Scientist: A tyrosine, the only aromatic residue at the site, sits among helices rich in alanine, leucine and lysine. The target is a bacterial YdeI/OmpD-associated family protein, and the binder is a 94-residue minibinder.

The target reads: MVGSIVTVKANGRWDAAYESQKSATIPPDLAAALEQHEQAKQAFSQLDKTAQYAVFLPLLKATTAKSRTTQLQKAIAKLEAVR

The starting binder reads: SERKRRFREILGGPSEEIDELIDEVDEAEEEAVREARKLPPKMAKIMLAVLDGPLDTAEEELREIFGNNKEAIIKALQDLINLLIALIESIKRQ

Predicted starting complex, target first:
Amino acid sequence: MVGSIVTVKANGRWDAAYESQKSATIPPDLAAALEQHEQAKQAFSQLDKTAQYAVFLPLLKATTAKSRTTQLQKAIAKLEAVR
Amino acid sequence: SERKRRFREILGGPSEEIDELIDEVDEAEEEAVREARKLPPKMAKIMLAVLDGPLDTAEEELREIFGNNKEAIIKALQDLINLLIALIESIKRQ
Repeated sequence: MVGSIVTVKANGRWDAAYESQKSATIPPDLAAALEQHEQAKQAFSQLDKTAQYAVFLPLLKATTAKSRTTQLQKAIAKLEAVR
Repeated sequence: SERKRRFREILGGPSEEIDELIDEVDEAEEEAVREARKLPPKMAKIMLAVLDGPLDTAEEELREIFGNNKEAIIKALQDLINLLIALIESIKRQ
């Protein structure tokens, strides 16, 4: 249930990444967008938690509404493999 | 390699410790790419695109760090390395 805290190089480095992953939840705007993009929703659901976190990490880091919208559109495109 | 070059360009001739972390990022990225390419074609394309998120995010963070804030640079690189290593394991489980 709890993600692994065993790090590959230094326990502290993995613990930091684990804590970030553990505290993150799927952003509501991504969840809403996935409901409108069935192919992306299916692809996202097939990913494990680590890969899902990597998909929405850019959204979490976006500091403006415009940047967040851009990252949301990119996340959908990645999941549909239309790059 | 290309990402490695850009990190070094952004940081303006980094210290030995930071340079070693950049090498670790490069090695982890190369391994993640090699593992992703073993997946069926559509999944490989998705996972390769997914890798760009953490890498691009870290590059943007490094560009915003002012001065020689070594501790912030090290943390950003360490967080990226840890996530890439976790992604390698995720890809192998596909």

Colleague: That is Tyr53, which meets the binder's Leu83 as binder helices 3 and 4 lie across the site. Every structure and binding effect we discuss is computed, not measured.

Scientist: What does E61M, in helix 3, do to binding?

Colleague: Predicted binding becomes weaker. The binder's Glu61 forms a salt bridge with the target's Lys61, whereas methionine merely rests against it. Binder Leu87 also loses touch with target Ala51. Either loss could contribute, so this doesn't prove an acid is required. The starting design remains the current lead.

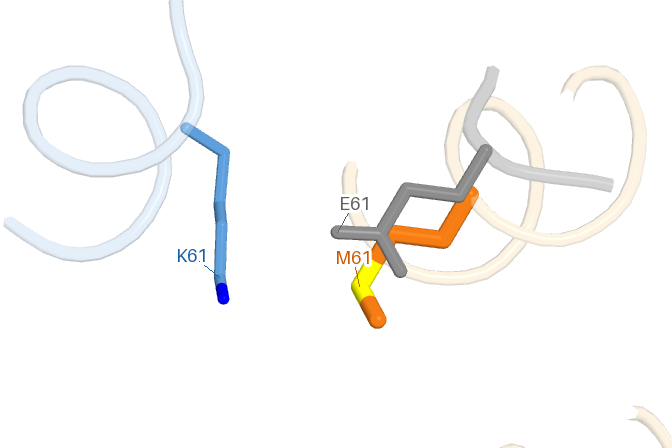
E61M beside target Lys61, with the old side chain in gray, the new one in orange and target residues in blue. Throughout, dashed lines are the polar contacts of just the one model drawn; the text counts only contacts that most of the models share.

Scientist: Does D52S, in the same helix, damage binding?

Colleague: It doesn't; modelled binding is about stable. Aspartate and serine both just graze the target's Lys78, although the binder settles differently. The charge apparently adds little in this design, and Asp52 stays.

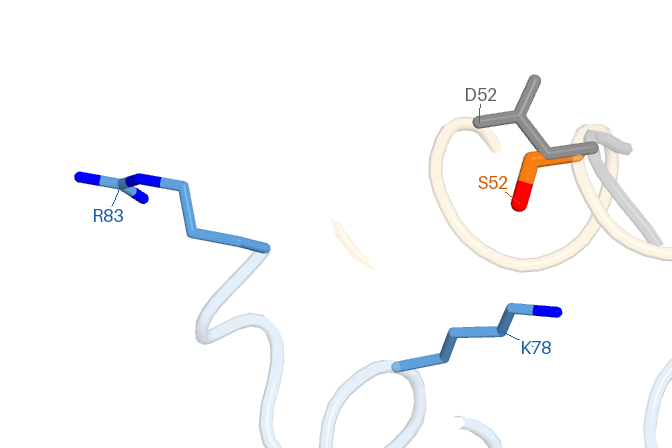
D52S with target Lys78 and Arg83.

Scientist: Up, down or flat after K42E?

Colleague: Down, by prediction. The binder's Lys42, in helix 3, brushes target Gln39, while glutamate brushes Val82 instead. Binder Met43 and Glu61 gain contact with target Gln46 and Lys61, but binder Pro54 leaves target Leu57. An acid may be unwelcome near the target's positively charged Arg83, though these faint contacts don't settle it. Lys42 stays.

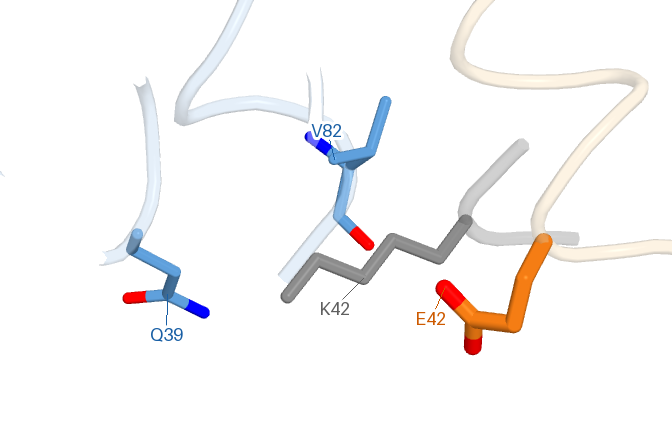
K42E with target Gln39 and Val82.

Scientist: What follows from A49I+E60N, both in helix 3?

Colleague: Binding is predicted to become stronger, making this the current lead. Isoleucine, like alanine, lies against the target's Lys78, but offers more nonpolar surface to its long side chain. Binder position 60 has no lasting target contact either way.

The binder repositions: its Ile46 gains target Ala43 and Val82, and its Lys42 gains Val82, while its Lys45 and Val50 give up target Ala81 and Val55. That rearrangement may explain the gain, but neither mutation can take the credit alone.

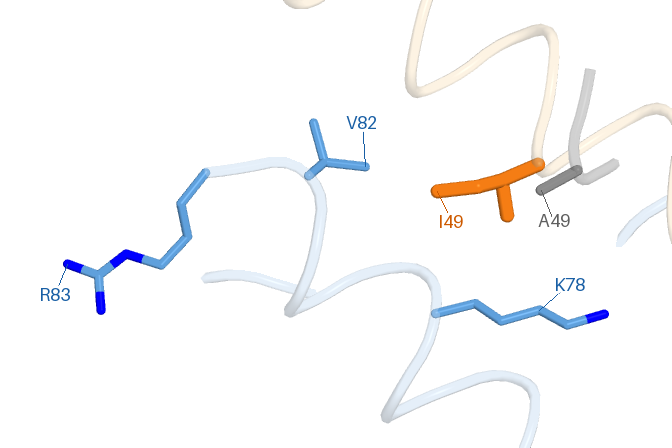
A49I with target Lys78, Val82 and Arg83.

Scientist: Is I46N harmful?

Colleague: It is; predicted binding suffers. Ile46, in binder helix 3, nestles among the target's Ala43, Leu47 and Val82. Asparagine keeps Val82 and hydrogen-bonds to the Ala43 backbone, but loses Leu47, and binder Lys42 comes off Val82. A hydrogen bond seems poor compensation for burying this greasy patch, so Ile46 stays.

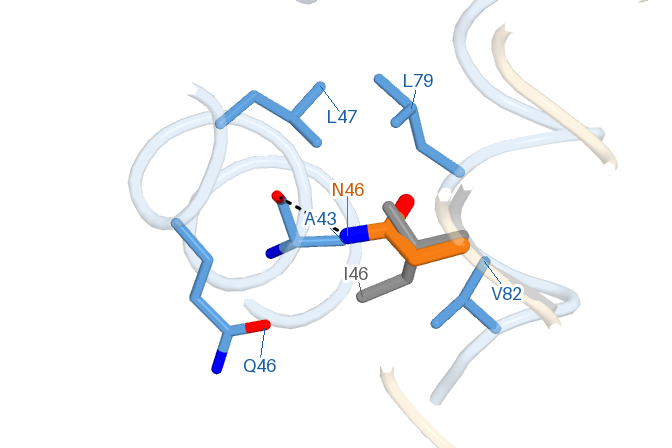
I46N with target Ala43, Gln46, Leu47, Leu79 and Val82.

Scientist: Which way does binding go with K45A+N68L?

Colleague: Roughly flat in the model. Alanine at 45, in helix 3, still touches the target's Val82 as lysine does. Position 68, in a binder loop, makes no sustained contact as either residue. The binder moves, and its Glu24 gains a salt bridge with target Lys9, for no net benefit. Neither mutation is kept.

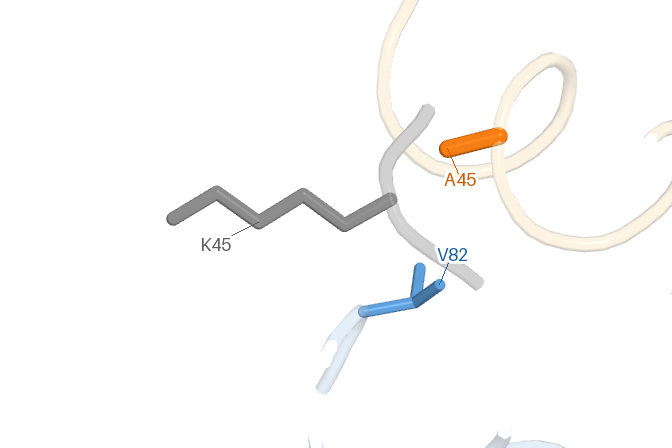
K45A with target Val82.

Scientist: How does G53S+N82K affect binding?

Colleague: It is expected to become weaker. The binder's Gly53, in helix 3, skims target Ala54 and Pro58, and serine hydrogen-bonds to the Ala54 backbone. In helix 4, lysine reaches target Ala17, where Asn82 has no stable partner. The binder also changes position. Serine may crowd a close approach between helices, but the lysine could equally be responsible. Both are dropped.

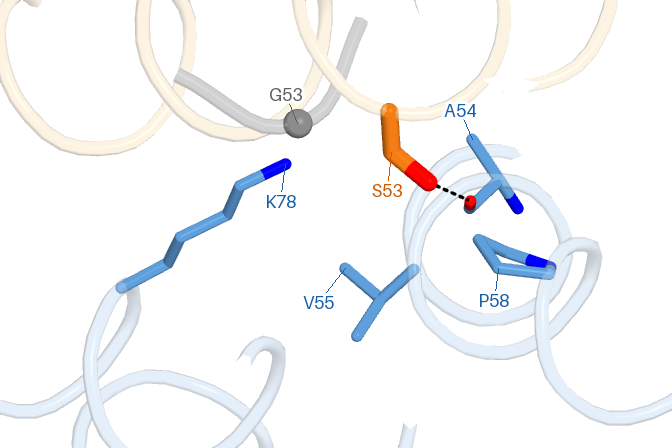
G53S with target Ala54, Val55, Pro58 and Lys78.

Scientist: Does I49Q hurt?

Colleague: No, computed binding holds about steady. Glutamine lies along the target's Lys78 just as isoleucine does. As the binder adjusts, its Lys45, Met47 and Val50 pick up target Ala81, Ala51 and Ala54, respectively. Meanwhile its Ile46 loses target Ala43, and Val50 loses target Leu47 and Ala51. Position 49 evidently needn't be strictly hydrophobic, but the current lead keeps isoleucine.

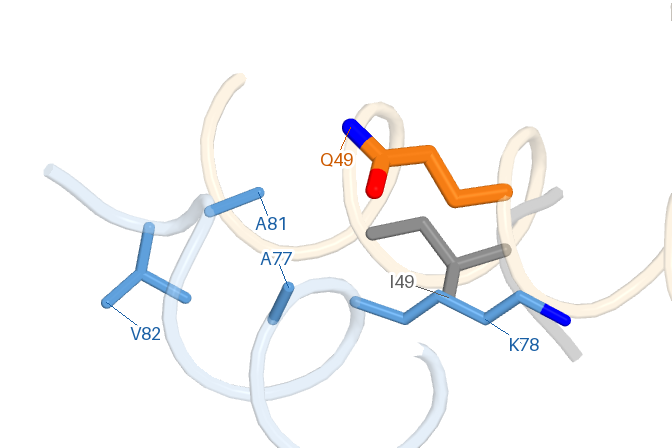
I49Q with target Ala77, Lys78, Ala81 and Val82.

Scientist: E31R+P54A: up, down or flat?

Colleague: Far down, the prediction says. Position 31, in binder helix 2, has no persistent target contact before or after. Pro54, in helix 3, sits against the target's Ala54, and alanine loses that hold.

The binder slides, its Asp56 losing a salt bridge with target Lys78 and its Thr57 trading target Leu57 and Lys61 for Pro58. Its Met47 reaches target Ala51 and its Arg93 hydrogen-bonds to target Thr50, to little avail. Proline's ring may help seat the helix, though the paired change prevents certainty. Neither is adopted.

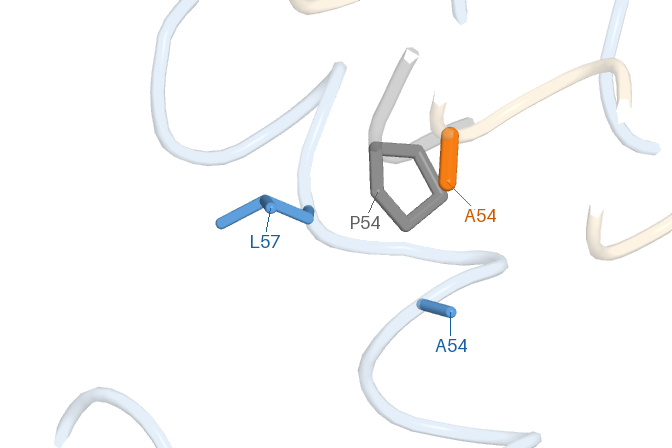
P54A with target Ala54 and Leu57.

Scientist: What is the consequence of V50A+E61Y in helix 3?

Colleague: Essentially none; predicted binding is about unchanged. The binder's Val50 touches target Leu47 and Ala51, while alanine keeps only Ala51. Tyrosine leans on the target's Lys61 without glutamate's salt bridge. In the altered pose, binder Ile49 gains target Leu79 and binder Leu87 loses target Thr50. So the salt bridge is dispensable in this combination, although opposing effects may be cancelling. The current lead stands.

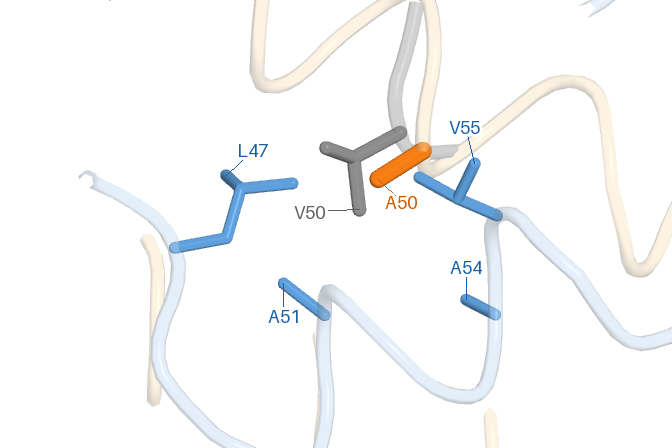
V50A with target Leu47, Ala51, Ala54 and Val55.

Scientist: Does A86Y, in helix 4, impair binding?

Colleague: It does; modelled binding suffers badly. The binder's Ala86 is only just in reach of target Thr50. Tyrosine extends to the target's Trp14, Ala17 and Tyr18 and hydrogen-bonds to the Trp14 backbone, and the binder is displaced. Accommodating that large ring probably disturbs the fit by more than the new contacts repay. Ala86 stays.

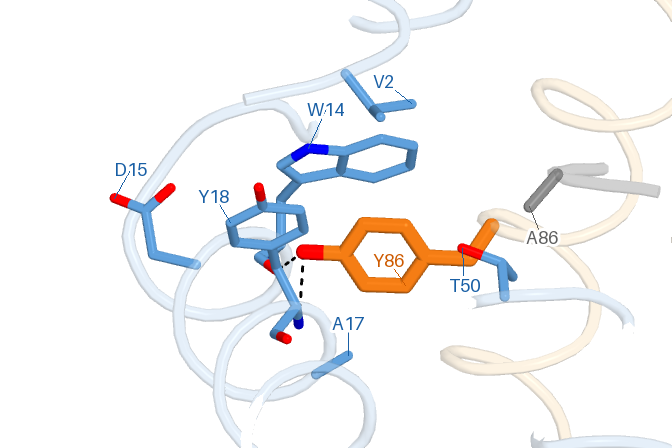
A86Y with target Val2, Trp14, Asp15, Ala17, Tyr18 and Thr50.

Scientist: And the direction for K45I?

Colleague: Down, as computed. The binder's Lys45 rests on target Val82, but isoleucine hardly reaches it, and binder Ile46 loses target Ala43. Since alanine is tolerated here alongside N68L, lost charge or length is an unconvincing explanation. Isoleucine's branched shape may simply fit poorly. Lys45 stays.

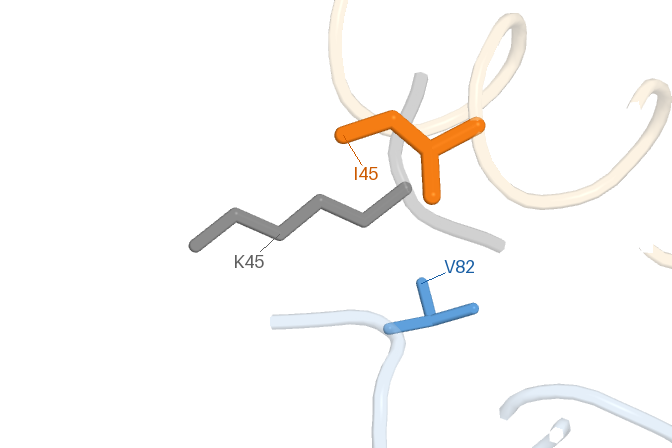
K45I with target Val82.

Scientist: What effect does K70P have?

Colleague: Virtually none on predicted binding. Neither lysine nor proline at this position in binder helix 4 engages the target. Proline often disrupts helices, but it appears tolerated here, near the helix's beginning. It isn't carried forward.

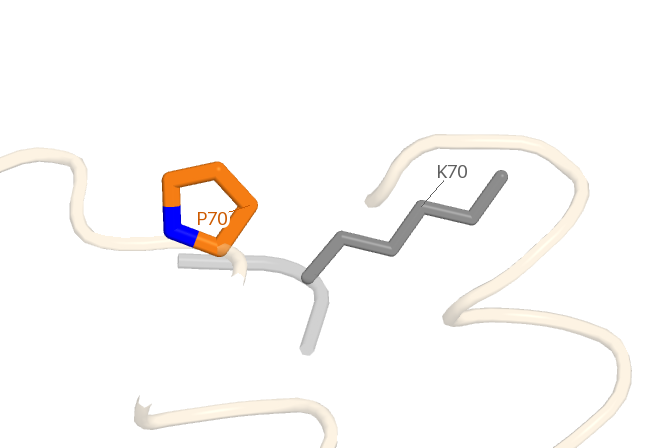
K70P, with no target residue close enough to draw.

Scientist: Is there any damage from K42Y?

Colleague: No, expected binding stays about level. The binder's Lys42 touches target Val82. Tyrosine keeps that, lies against target Arg83 and hydrogen-bonds to target Gln46. The contacts don't explain why these additions bring no gain, and the current lead is unchanged.

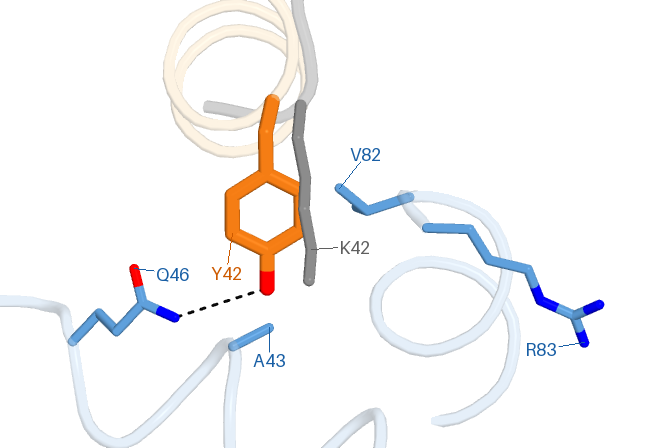
K42Y with target Ala43, Gln46, Val82 and Arg83.

Scientist: Where does L87D take binding?

Colleague: Sharply down in the prediction. Leu87, in binder helix 4, covers the target's Thr50, Ala51 and Ala54. With aspartate, the model finds no reliable placement for the binder, so I can't describe new contacts. Burying a charge against that largely nonpolar surface is probably very costly. Leu87 stays.

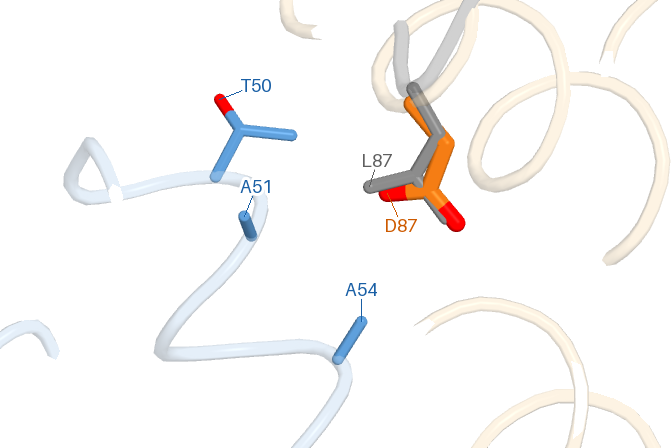
L87D, laid onto the earlier design's pose, with target Thr50, Ala51 and Ala54.

Scientist: What happens to binding with K42R?

Colleague: It is predicted to become stronger, and this becomes the current lead. Arginine exchanges lysine's contact with target Val82 for a hydrogen bond to Gln46 and contact with Arg83. Binder Ile49 gains target Leu79, while binder Asp56 loses its salt bridge with target Lys78.

Tyrosine reaches Gln46 and Arg83 too, so those contacts alone can't explain the improvement. Arginine's flexible reach and flat, positively charged tip may suit this edge better.

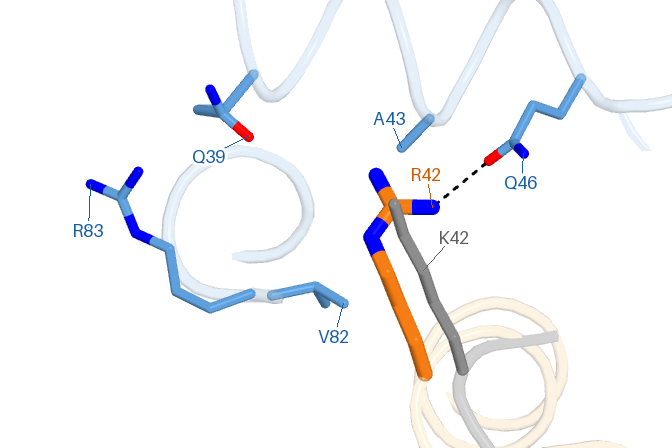
K42R with target Gln39, Ala43, Gln46, Val82 and Arg83.

Scientist: Which design comes out best across the rounds?

Colleague: The one carrying K42R+A49I+E60N. Its predicted binding is far better than the starting design's, and its interface is modelled with confidence.

Its sequence is: SERKRRFREILGGPSEEIDELIDEVDEAEEEAVREARKLPPRMAKIMLIVLDGPLDTAENELREIFGNNKEAIIKALQDLINLLIALIESIKRQ

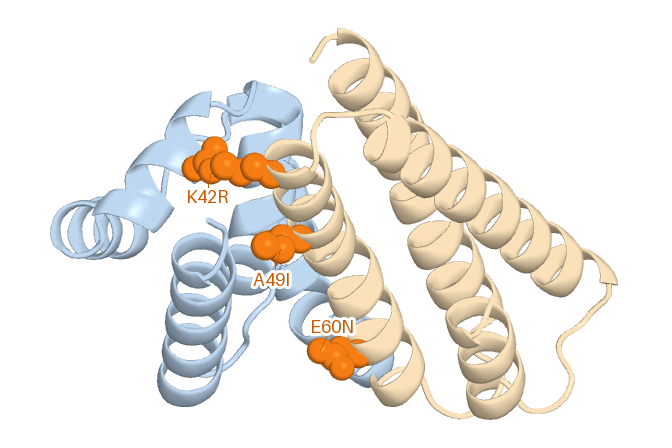
The final complex, with the target in pale blue, the binder in pale orange and side chains that differ from the start as orange spheres.

Scientist: So what does this target want from a binder?

Colleague: The predictions favor a nonpolar centre with a polar rim. The clearest preferences are for binder Leu87 over target Thr50, Ala51 and Ala54, and binder Ile46 among target Ala43, Leu47 and Val82. Binder Pro54, against target Ala54 and Leu57, looks worth keeping, though its evidence comes from a paired change. Binder Leu83 meets target Tyr53 but is never varied.

At the edge, they favor arginine at binder position 42, facing target Gln46 and Arg83, while position 49 accepts isoleucine or glutamine along target Lys78. The binder's Asp52, Asp56 and Glu61 pair with target Lys78, Lys74 and Lys61, and its Ser90 and Arg93 engage target Asp48, though none of these is shown to be indispensable.

On the binder, they argue against aspartate at 87, asparagine at 46, a bulky ring at 86, glutamate at 42, isoleucine at 45, methionine at 61 and the G53S+N82K pair. Extra contacts alone don't improve predicted binding, and preserving the fit of the two helices seems to matter more.